The binder, an antibody Fv, covered a surface of the enterobacterial anti-adapter protein IraM built mostly from β-strands, with a short helical stretch and several loops alongside. Much of this surface was hydrophobic, but it also offered a glutamate, a histidine and exposed backbone, and a proline-rich tail lay next to it. All the structures here came from computation, and every shift in binding was a prediction, not a measurement.

Target: MTWKIIDSLASPDTGTYFSIAQTSKNLKLILWCKGDYFLRQGNAFLTGELGLFVDGKLRNISVIHASPYNAKLWQNLLKKTDCPGNTRDFVTPCPKDKKCRFALCPFGLKPYQPKSSEPPCTPTALRFSPPQP

Starting Fv: VH: QVQLVQSGAEVKKPGASVKVSCKASGYTFTNHGIHWVRQAPGQGLEWMGYIRSSSGATKYAQNFQDRVTMTRDTSISTAYMELSRLRSDDTAVYYCARLAGDPPIIPGFVYWGQGTTVTVSS VL: DIVMSQSPSSLSASVGDRVTITCKSSQSLSSSFSGSNYLAWYQQKPGKSPKLLIYWVSYLESGVPDRFSGSGSGTDFTLTISSLQPEDFATYYCQQYYSGYTFGQGTKLEIK

The two are predicted to dock like this:
Amino acid sequence: MTWKIIDSLASPDTGTYFSIAQTSKNLKLILWCKGDYFLRQGNAFLTGELGLFVDGKLRNISVIHASPYNAKLWQNLLKKTDCPGNTRDFVTPCPKDKKCRFALCPFGLKPYQPKSSEPPCTPTALRFSPPQP
Amino acid sequence: QVQLVQSGAEVKKPGASVKVSCKASGYTFTNHGIHWVRQAPGQGLEWMGYIRSSSGATKYAQNFQDRVTMTRDTSISTAYMELSRLRSDDTAVYYCARLAGDPPIIPGFVYWGQGTTVTVSS
Amino acid sequence: DIVMSQSPSSLSASVGDRVTITCKSSQSLSSSFSGSNYLAWYQQKPGKSPKLLIYWVSYLESGVPDRFSGSGSGTDFTLTISSLQPEDFATYYCQQYYSGYTFGQGTKLEIK
Repeated sequence: MTWKIIDSLASPDTGTYFSIAQTSKNLKLILWCKGDYFLRQGNAFLTGELGLFVDGKLRNISVIHASPYNAKLWQNLLKKTDCPGNTRDFVTPCPKDKKCRFALCPFGLKPYQPKSSEPPCTPTALRFSPPQP
Repeated sequence: QVQLVQSGAEVKKPGASVKVSCKASGYTFTNHGIHWVRQAPGQGLEWMGYIRSSSGATKYAQNFQDRVTMTRDTSISTAYMELSRLRSDDTAVYYCARLAGDPPIIPGFVYWGQGTTVTVSS
Repeated sequence: DIVMSQSPSSLSASVGDRVTITCKSSQSLSSSFSGSNYLAWYQQKPGKSPKLLIYWVSYLESGVPDRFSGSGSGTDFTLTISSLQPEDFATYYCQQYYSGYTFGQGTKLEIK
């Protein structure tokens, strides 16, 4: 089953992101993702026990949560994530620069910034449903 | 087309062990984990546990933690469930099952084996 | 573990009837993030493996007739068959997948 990415929202405060994924069966989901690969509009992926194969290549993406698309949820996420790139408000210097947990900006607004050796924060209060591979 | 084909019926005495096999075909075996679900006569379905086909890592339901062992052989695309110290209330049909996909972005056990009847009689 | 309780345990109905089966969970199946509920329904005929009918409360699996529908949230869920057909006589199970996997004890639907 092939999924296509419709849109994505970066969350600088957590270093995670949200994506709308749609299958050929017209099922639409909101995915909450973590990893070193930012899913973008036009990406296609397949699932496997090893993870997500994006455009034929295995990428380091962990799906924290998946649920049916909800327009009110998406609009709330747009407000809460407040990354300038999410609304294409490309202001330099980036107002989230010092608190952004992305080492590589998803939107190219700033140069690569290696993060500390500390593990990135994971979002809390949300459970991924079935046993994870 | 995905198929899960299980070993045949077993009759066992209390205290023995049983090992049920589940041979997978129609997909890359190491891409999807195998779950085991049992059903006692006239009873509902009971999830027993899961094995990751790629690594062999397992997670067992608490009720079976001390008696169940799940393994796989990737060279023949086969998963196994072994239940030890059998008692009469272990008489059931044992199913292997697979989710639609891993990670389970779409949930649900879509693919099932035909079931293996295990009878434990004194 | 999350306990799933179905009601009724069995019921008799005629072809063409509207039937409703309920399922209660011992704790909420609702995600605090999305509000989605992690509840599925299965059909099982004698001597056959279970068949997935519905996931996320109300989403029909491919090939499932639209006379089947699901509703509910939190701890209370319902499967409805709007016009019973001869092939619908079976046992029905709800299943949570919010935390692990737990099935209800089943509801046997028999022809009257």

HC and LC mark the antibody's heavy and light chains, and residues without either label belong to IraM. Numbering is sequential along each chain. Each mutant was made from, and compared with, the best design so far, which I'll call the incumbent.

## Mutant 1: LC S36→R

LC S36, in CDR-L1, only grazed S67 and P68. With arginine there, the Fv was predicted to bind far more weakly, and the starting design remained the incumbent. The mutant could not be placed reliably on IraM, so the explanation is a guess: a long, charged side chain may not have fitted where serine did.

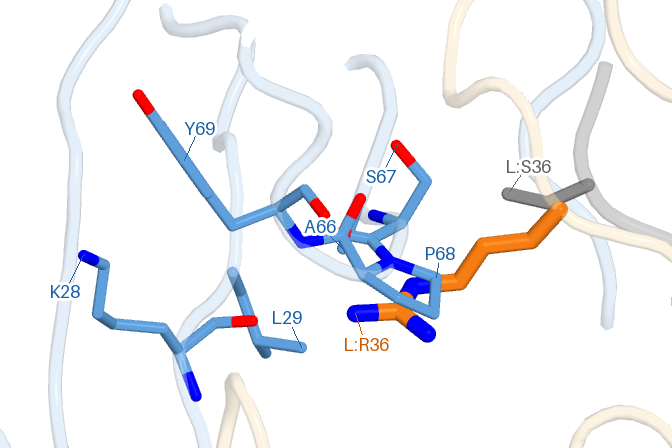
LC S36→R, laid onto the earlier design's pose near target S67, P68 and Y69, with the old side chain gray, the new one orange and target residues blue. Each close-up shows one of several predicted models, with close polar atoms joined by dashes; the text counts only contacts that most of the models share.

## Mutant 2: LC Y98→N

LC Y98, in CDR-L3, had no consistent contact with the target. The predicted effect of asparagine was about neutral, and the mutation was not kept. Asparagine found no steady partner either, which suggests that the position contributed little in this background.

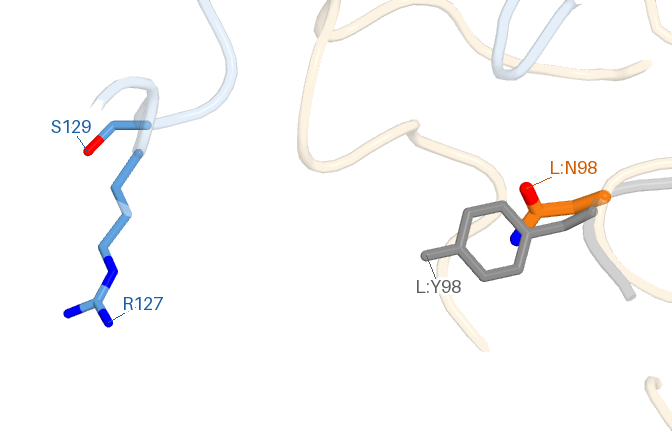
LC Y98→N with target R127 and S129.

## Mutant 3: HC D102→F

In CDR-H3, HC D102 made a backbone-to-backbone hydrogen bond with G48 and lay against E49, putting two negative charges close together. Phenylalanine left the modelled interaction roughly unchanged, so the incumbent stood.

The ring rested on T47, E49, G51 and V63, while HC P104 reached V63 and HC I105 reached L31. However, the G48 bond disappeared, as did the backbone bonds from HC S53 and HC S54 to E49 and the contact of HC P103 with L52. Extra packing and relief of repulsion were probably offset by those losses.

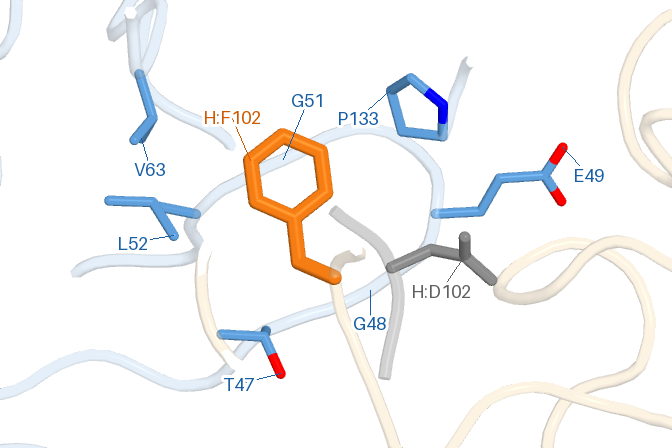
HC D102→F with target T47, G48, E49, G51 and V63.

## Mutant 4: LC S34→T

LC S34, in CDR-L1, lay lightly against H65, S67 and L73. Threonine was predicted to impair binding and was dropped. No trustworthy binding geometry emerged for this mutant. Threonine keeps the hydroxyl but branches at the β-carbon, so its extra methyl may have crowded the site or altered the loop's shape.

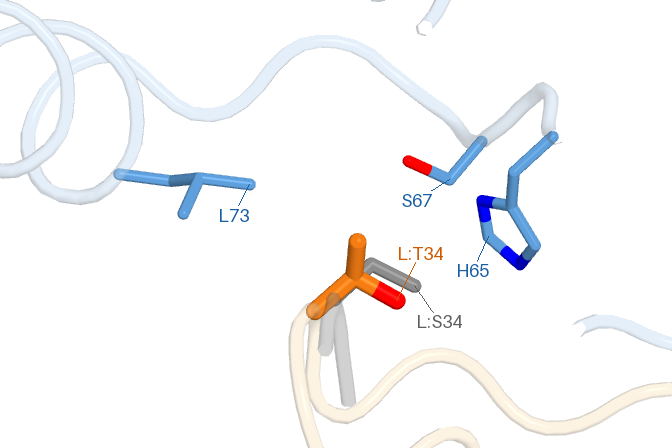
LC S34→T beside target H65, S67 and L73.

## Mutant 5: LC F33→V

The ring of LC F33, also in CDR-L1, nestled among F18, W32, H65, L73 and L77. The modelled interaction got weaker with valine, and phenylalanine stayed. The mutant's placement was too uncertain to read contacts from, but valine, although hydrophobic, was probably too short to span this broad patch of rings and leucines.

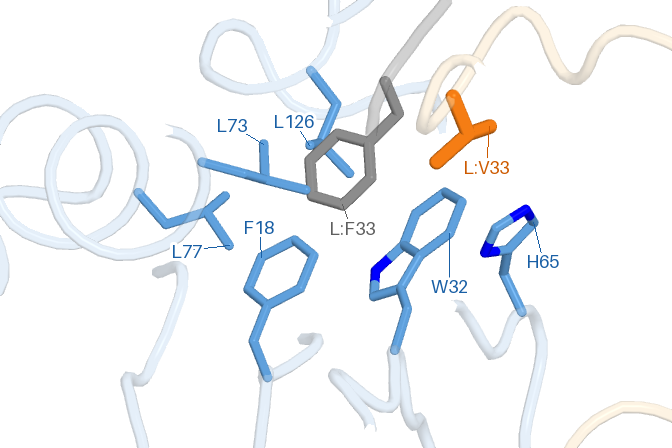
LC F33→V among target F18, W32, H65, L73 and L77.

## Mutant 6: HC I106→N

HC I106, in CDR-H3, made hydrophobic contacts with M1, W3 and L27. The asparagine mutant was predicted to bind more tightly and became the incumbent.

Asparagine itself merely brushed M1. Elsewhere, HC N31 settled against F53, HC S54 met L50, and HC K59 hydrogen-bonded to the backbone of P133. HC D102 gave up its backbone-to-backbone bond with G48 and its packing on E49, and HC P103 left L52. The local contacts do not explain the gain, which may have come from a wider resettling of the loops.

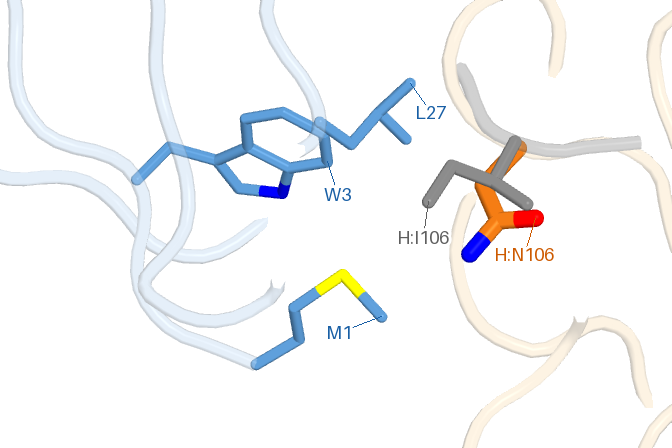
HC I106→N with target M1, W3 and L27.

## Mutant 7: HC D102→R + P104→L

In the new incumbent, HC D102 touched and hydrogen-bonded to T47 and G48, while HC P104 lay on V63, H65 and A66. The predicted effect of this CDR-H3 pair was positive, and both mutations were carried forward.

Arginine ran along T47, G48 and G51 and bonded to the backbone of G48 and E49. Leucine bridged V63 and the tail residues P131 and P133. HC N106 gained a hydrogen bond to T47 and LC Y98 one to the S129 backbone, although HC N31 lost F53 and HC I105 lost F45. Removing an acid near E49 and packing against the tail were both plausible benefits, but neither mutation was tested alone.

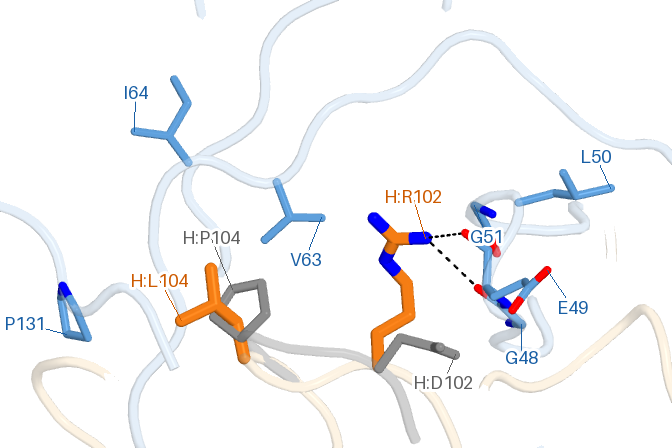
HC D102→R + P104→L with target G48, E49, G51, V63 and P131.

## Mutant 8: LC S99→T

LC S99, in CDR-L3, had only a glancing contact with Q132. Predicted binding was essentially the same with threonine, which was not adopted. The contact stayed marginal, so the added methyl apparently had little to pack against or collide with.

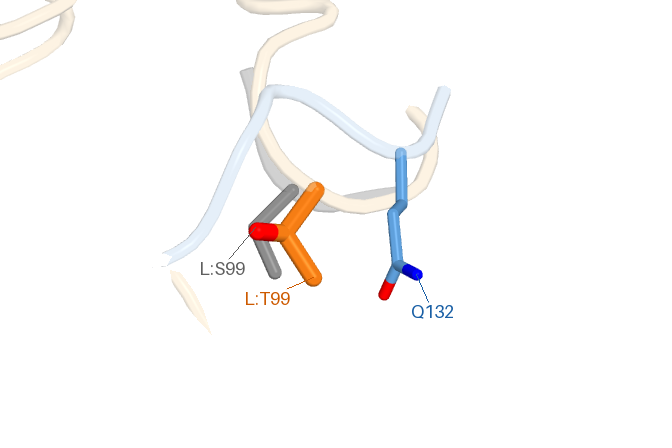
LC S99→T next to target Q132.

## Mutant 9: LC Y98→Q

By now LC Y98 was engaged with the tail: it lay against P131, hydrogen-bonded to the S129 backbone and paired its own backbone with that of Q132. Glutamine was predicted to impair binding severely, and the incumbent was retained.

Glutamine held no lasting contact. The bonds from HC R52 to the E49 backbone and from LC Y38 to the A66 backbone also went, as did the packing of LC Y101 on P133. Aromatic rings stack well on proline, and this one probably helped to hold the tail. That would explain why it could be replaced in mutant 2, before those contacts had formed.

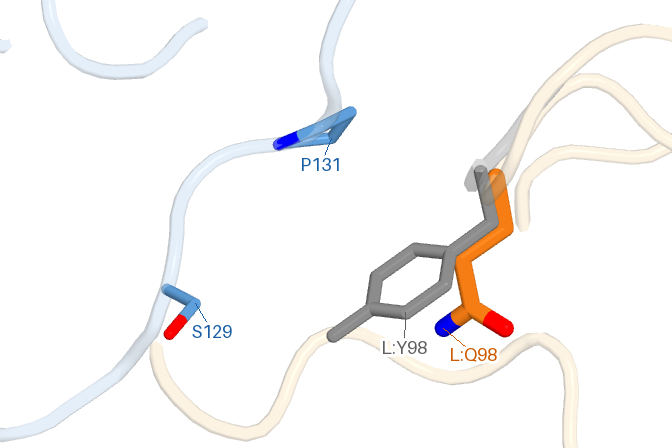
LC Y98→Q with target S129 and P131.

## Mutant 10: HC L104→G

HC L104 sat between V63, P131 and P133. Removing its side chain made the modelled interaction much weaker, so leucine was kept.

Glycine scarcely reached A66. HC R102 gained a backbone bond to T47 and HC N106 met W3, but HC R102 left G51 and LC Y98 lost its bond to S129. The likely cost was the missing hydrophobic bridge between strand and tail, perhaps compounded by a floppier CDR-H3.

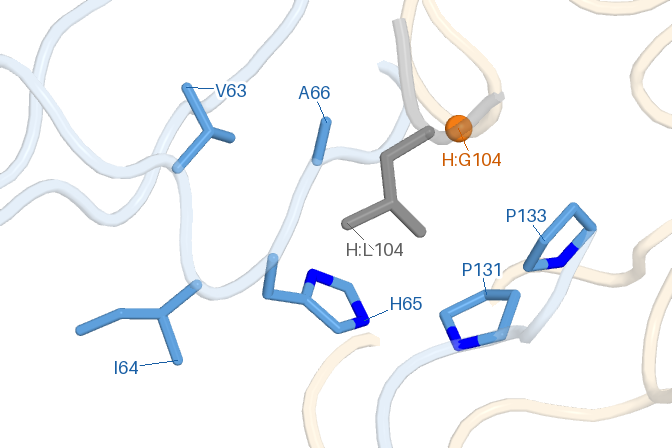
HC L104→G with target V63, A66, P131 and P133.

## Mutant 11: HC R52→K + S55→T

In CDR-H2, HC R52 leaned on E49 and hydrogen-bonded to its backbone, while HC S55 just skimmed the same residue. Together these conservative mutations made no appreciable difference to predicted binding, and neither was kept. Lysine preserved the packing without the hydrogen bond, and threonine remained peripheral, hinting that the bond was dispensable.

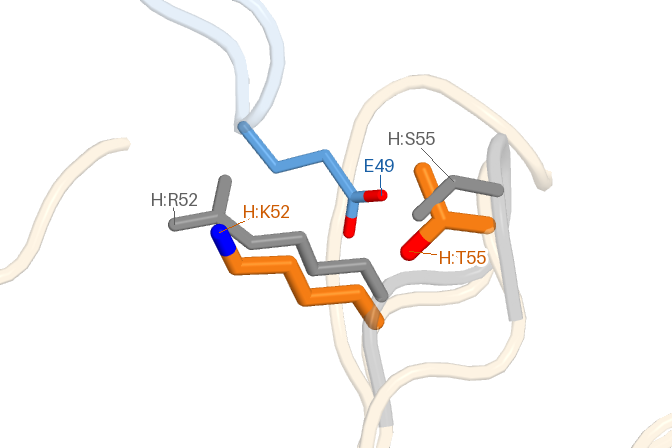
HC R52→K + S55→T around target E49.

## Mutant 12: HC L104→K + N106→T

HC L104 contacted V63, P131 and P133, and HC N106 hydrogen-bonded to T47. The predicted effect of replacing both was strongly negative, leaving the incumbent in place.

Lysine still touched V63 and bonded to its backbone, but lost both prolines. Threonine met W3 without bonding to T47. LC F33 picked up L126 and LC S62 picked up K25, whereas HC R52 lost its E49 bond, HC R102 its G51 contact and LC Y98 its S129 bond. A charge in leucine's hydrophobic niche is a reasonable suspect, given the glycine result, though threonine may have shared the blame.

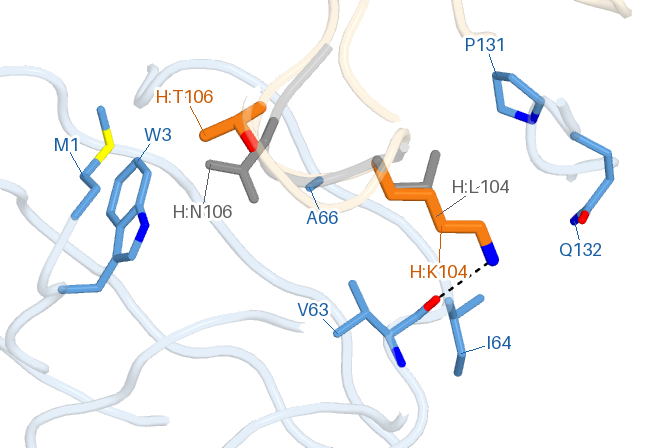
HC L104→K + N106→T with target M1, W3, V63 and P131.

## Mutant 13: HC R102→Q

HC R102 lay along T47, G48 and G51, bonding to the backbone of G48 and E49. Glutamine was predicted to improve binding, and this mutant took over as incumbent.

The backbone of HC Q102 bonded to T47 and to the G48 backbone, and the residue packed against T47 and V63. HC N31 regained F53, HC I105 reached L29 and HC N106 touched W3, while HC R52 lost its bond to E49. A positive charge thus seemed unnecessary here. Glutamine may have suited the site by combining V63 packing with backbone pairing, where phenylalanine, in an earlier background, managed only the packing.

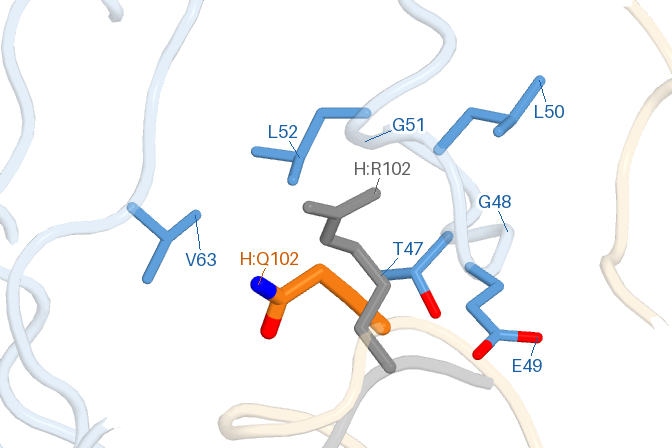
HC R102→Q with target T47, G48, E49, G51 and V63.

## Mutant 14: HC R52→L + N106→Q

At this point HC R52 rested on L50, and HC N106 touched W3 and hydrogen-bonded to T47. The modelled interaction got stronger with the pair, and both were kept.

Leucine lay against E49. Glutamine contacted M1 and W3 and hydrogen-bonded to both W3 and T47. HC N31 added a backbone pairing with L50, HC H32 bonded to the E49 backbone, and HC Q102 reached target L52. The longer amide may have joined some of the original isoleucine's packing to asparagine's polar bonding, but its share cannot be separated from leucine's.

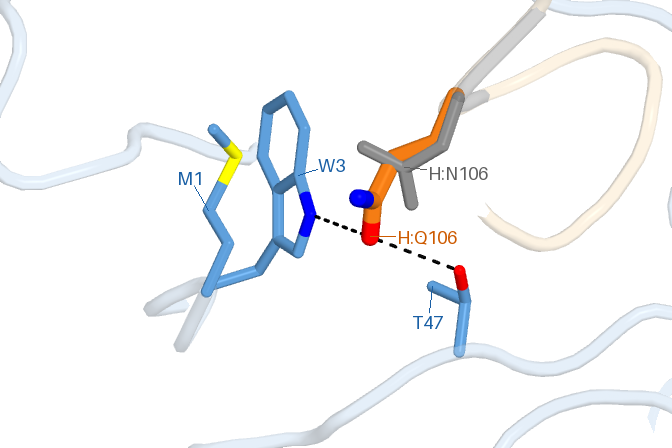
HC N106→Q with target M1, W3 and T47.

## The final design and what IraM favored

Mutant 14 was the best design overall and was predicted to bind far more tightly than the start. It carried HC R52→L + D102→Q + P104→L + I106→Q, with the light chain unchanged.

Final Fv: VH: QVQLVQSGAEVKKPGASVKVSCKASGYTFTNHGIHWVRQAPGQGLEWMGYILSSSGATKYAQNFQDRVTMTRDTSISTAYMELSRLRSDDTAVYYCARLAGQPLIQPGFVYWGQGTTVTVSS VL: DIVMSQSPSSLSASVGDRVTITCKSSQSLSSSFSGSNYLAWYQQKPGKSPKLLIYWVSYLESGVPDRFSGSGSGTDFTLTISSLQPEDFATYYCQQYYSGYTFGQGTKLEIK

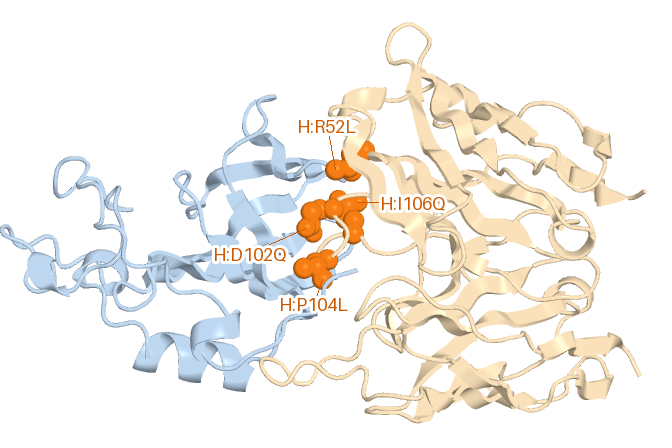
The whole final complex, with IraM pale blue, the Fv pale orange and the side chains that differ from the start as orange spheres.

The predictions favored a CDR-H3 with a hydrophobic center and neutral amides on either side. HC L104 linked V63 and H65 to the tail prolines, and HC I105, never mutated, sat among W3, L29, L31, L52 and V63. HC Q102 and HC Q106 supplied hydrogen bonds to T47, G48 and W3. E49 was held by the backbone of HC N31 and HC G33 and by HC H32 and HC H35, with no apparent need for arginine at HC 52 or HC 102.

On the light chain, the predictions favored an aromatic ring at LC 33 for the patch around F18 and W32, small serines at LC 34 and LC 36, and tyrosine at LC 98 once it had engaged the tail. LC Y38 bonded to H65 and A66, and LC W56 and LC Y59 covered L27 and P68, though none of these was varied.

The changes to avoid, by these predictions, were extra bulk at those CDR-L1 serines, loss of an engaged aromatic ring, and glycine, or probably a charge, at HC 104.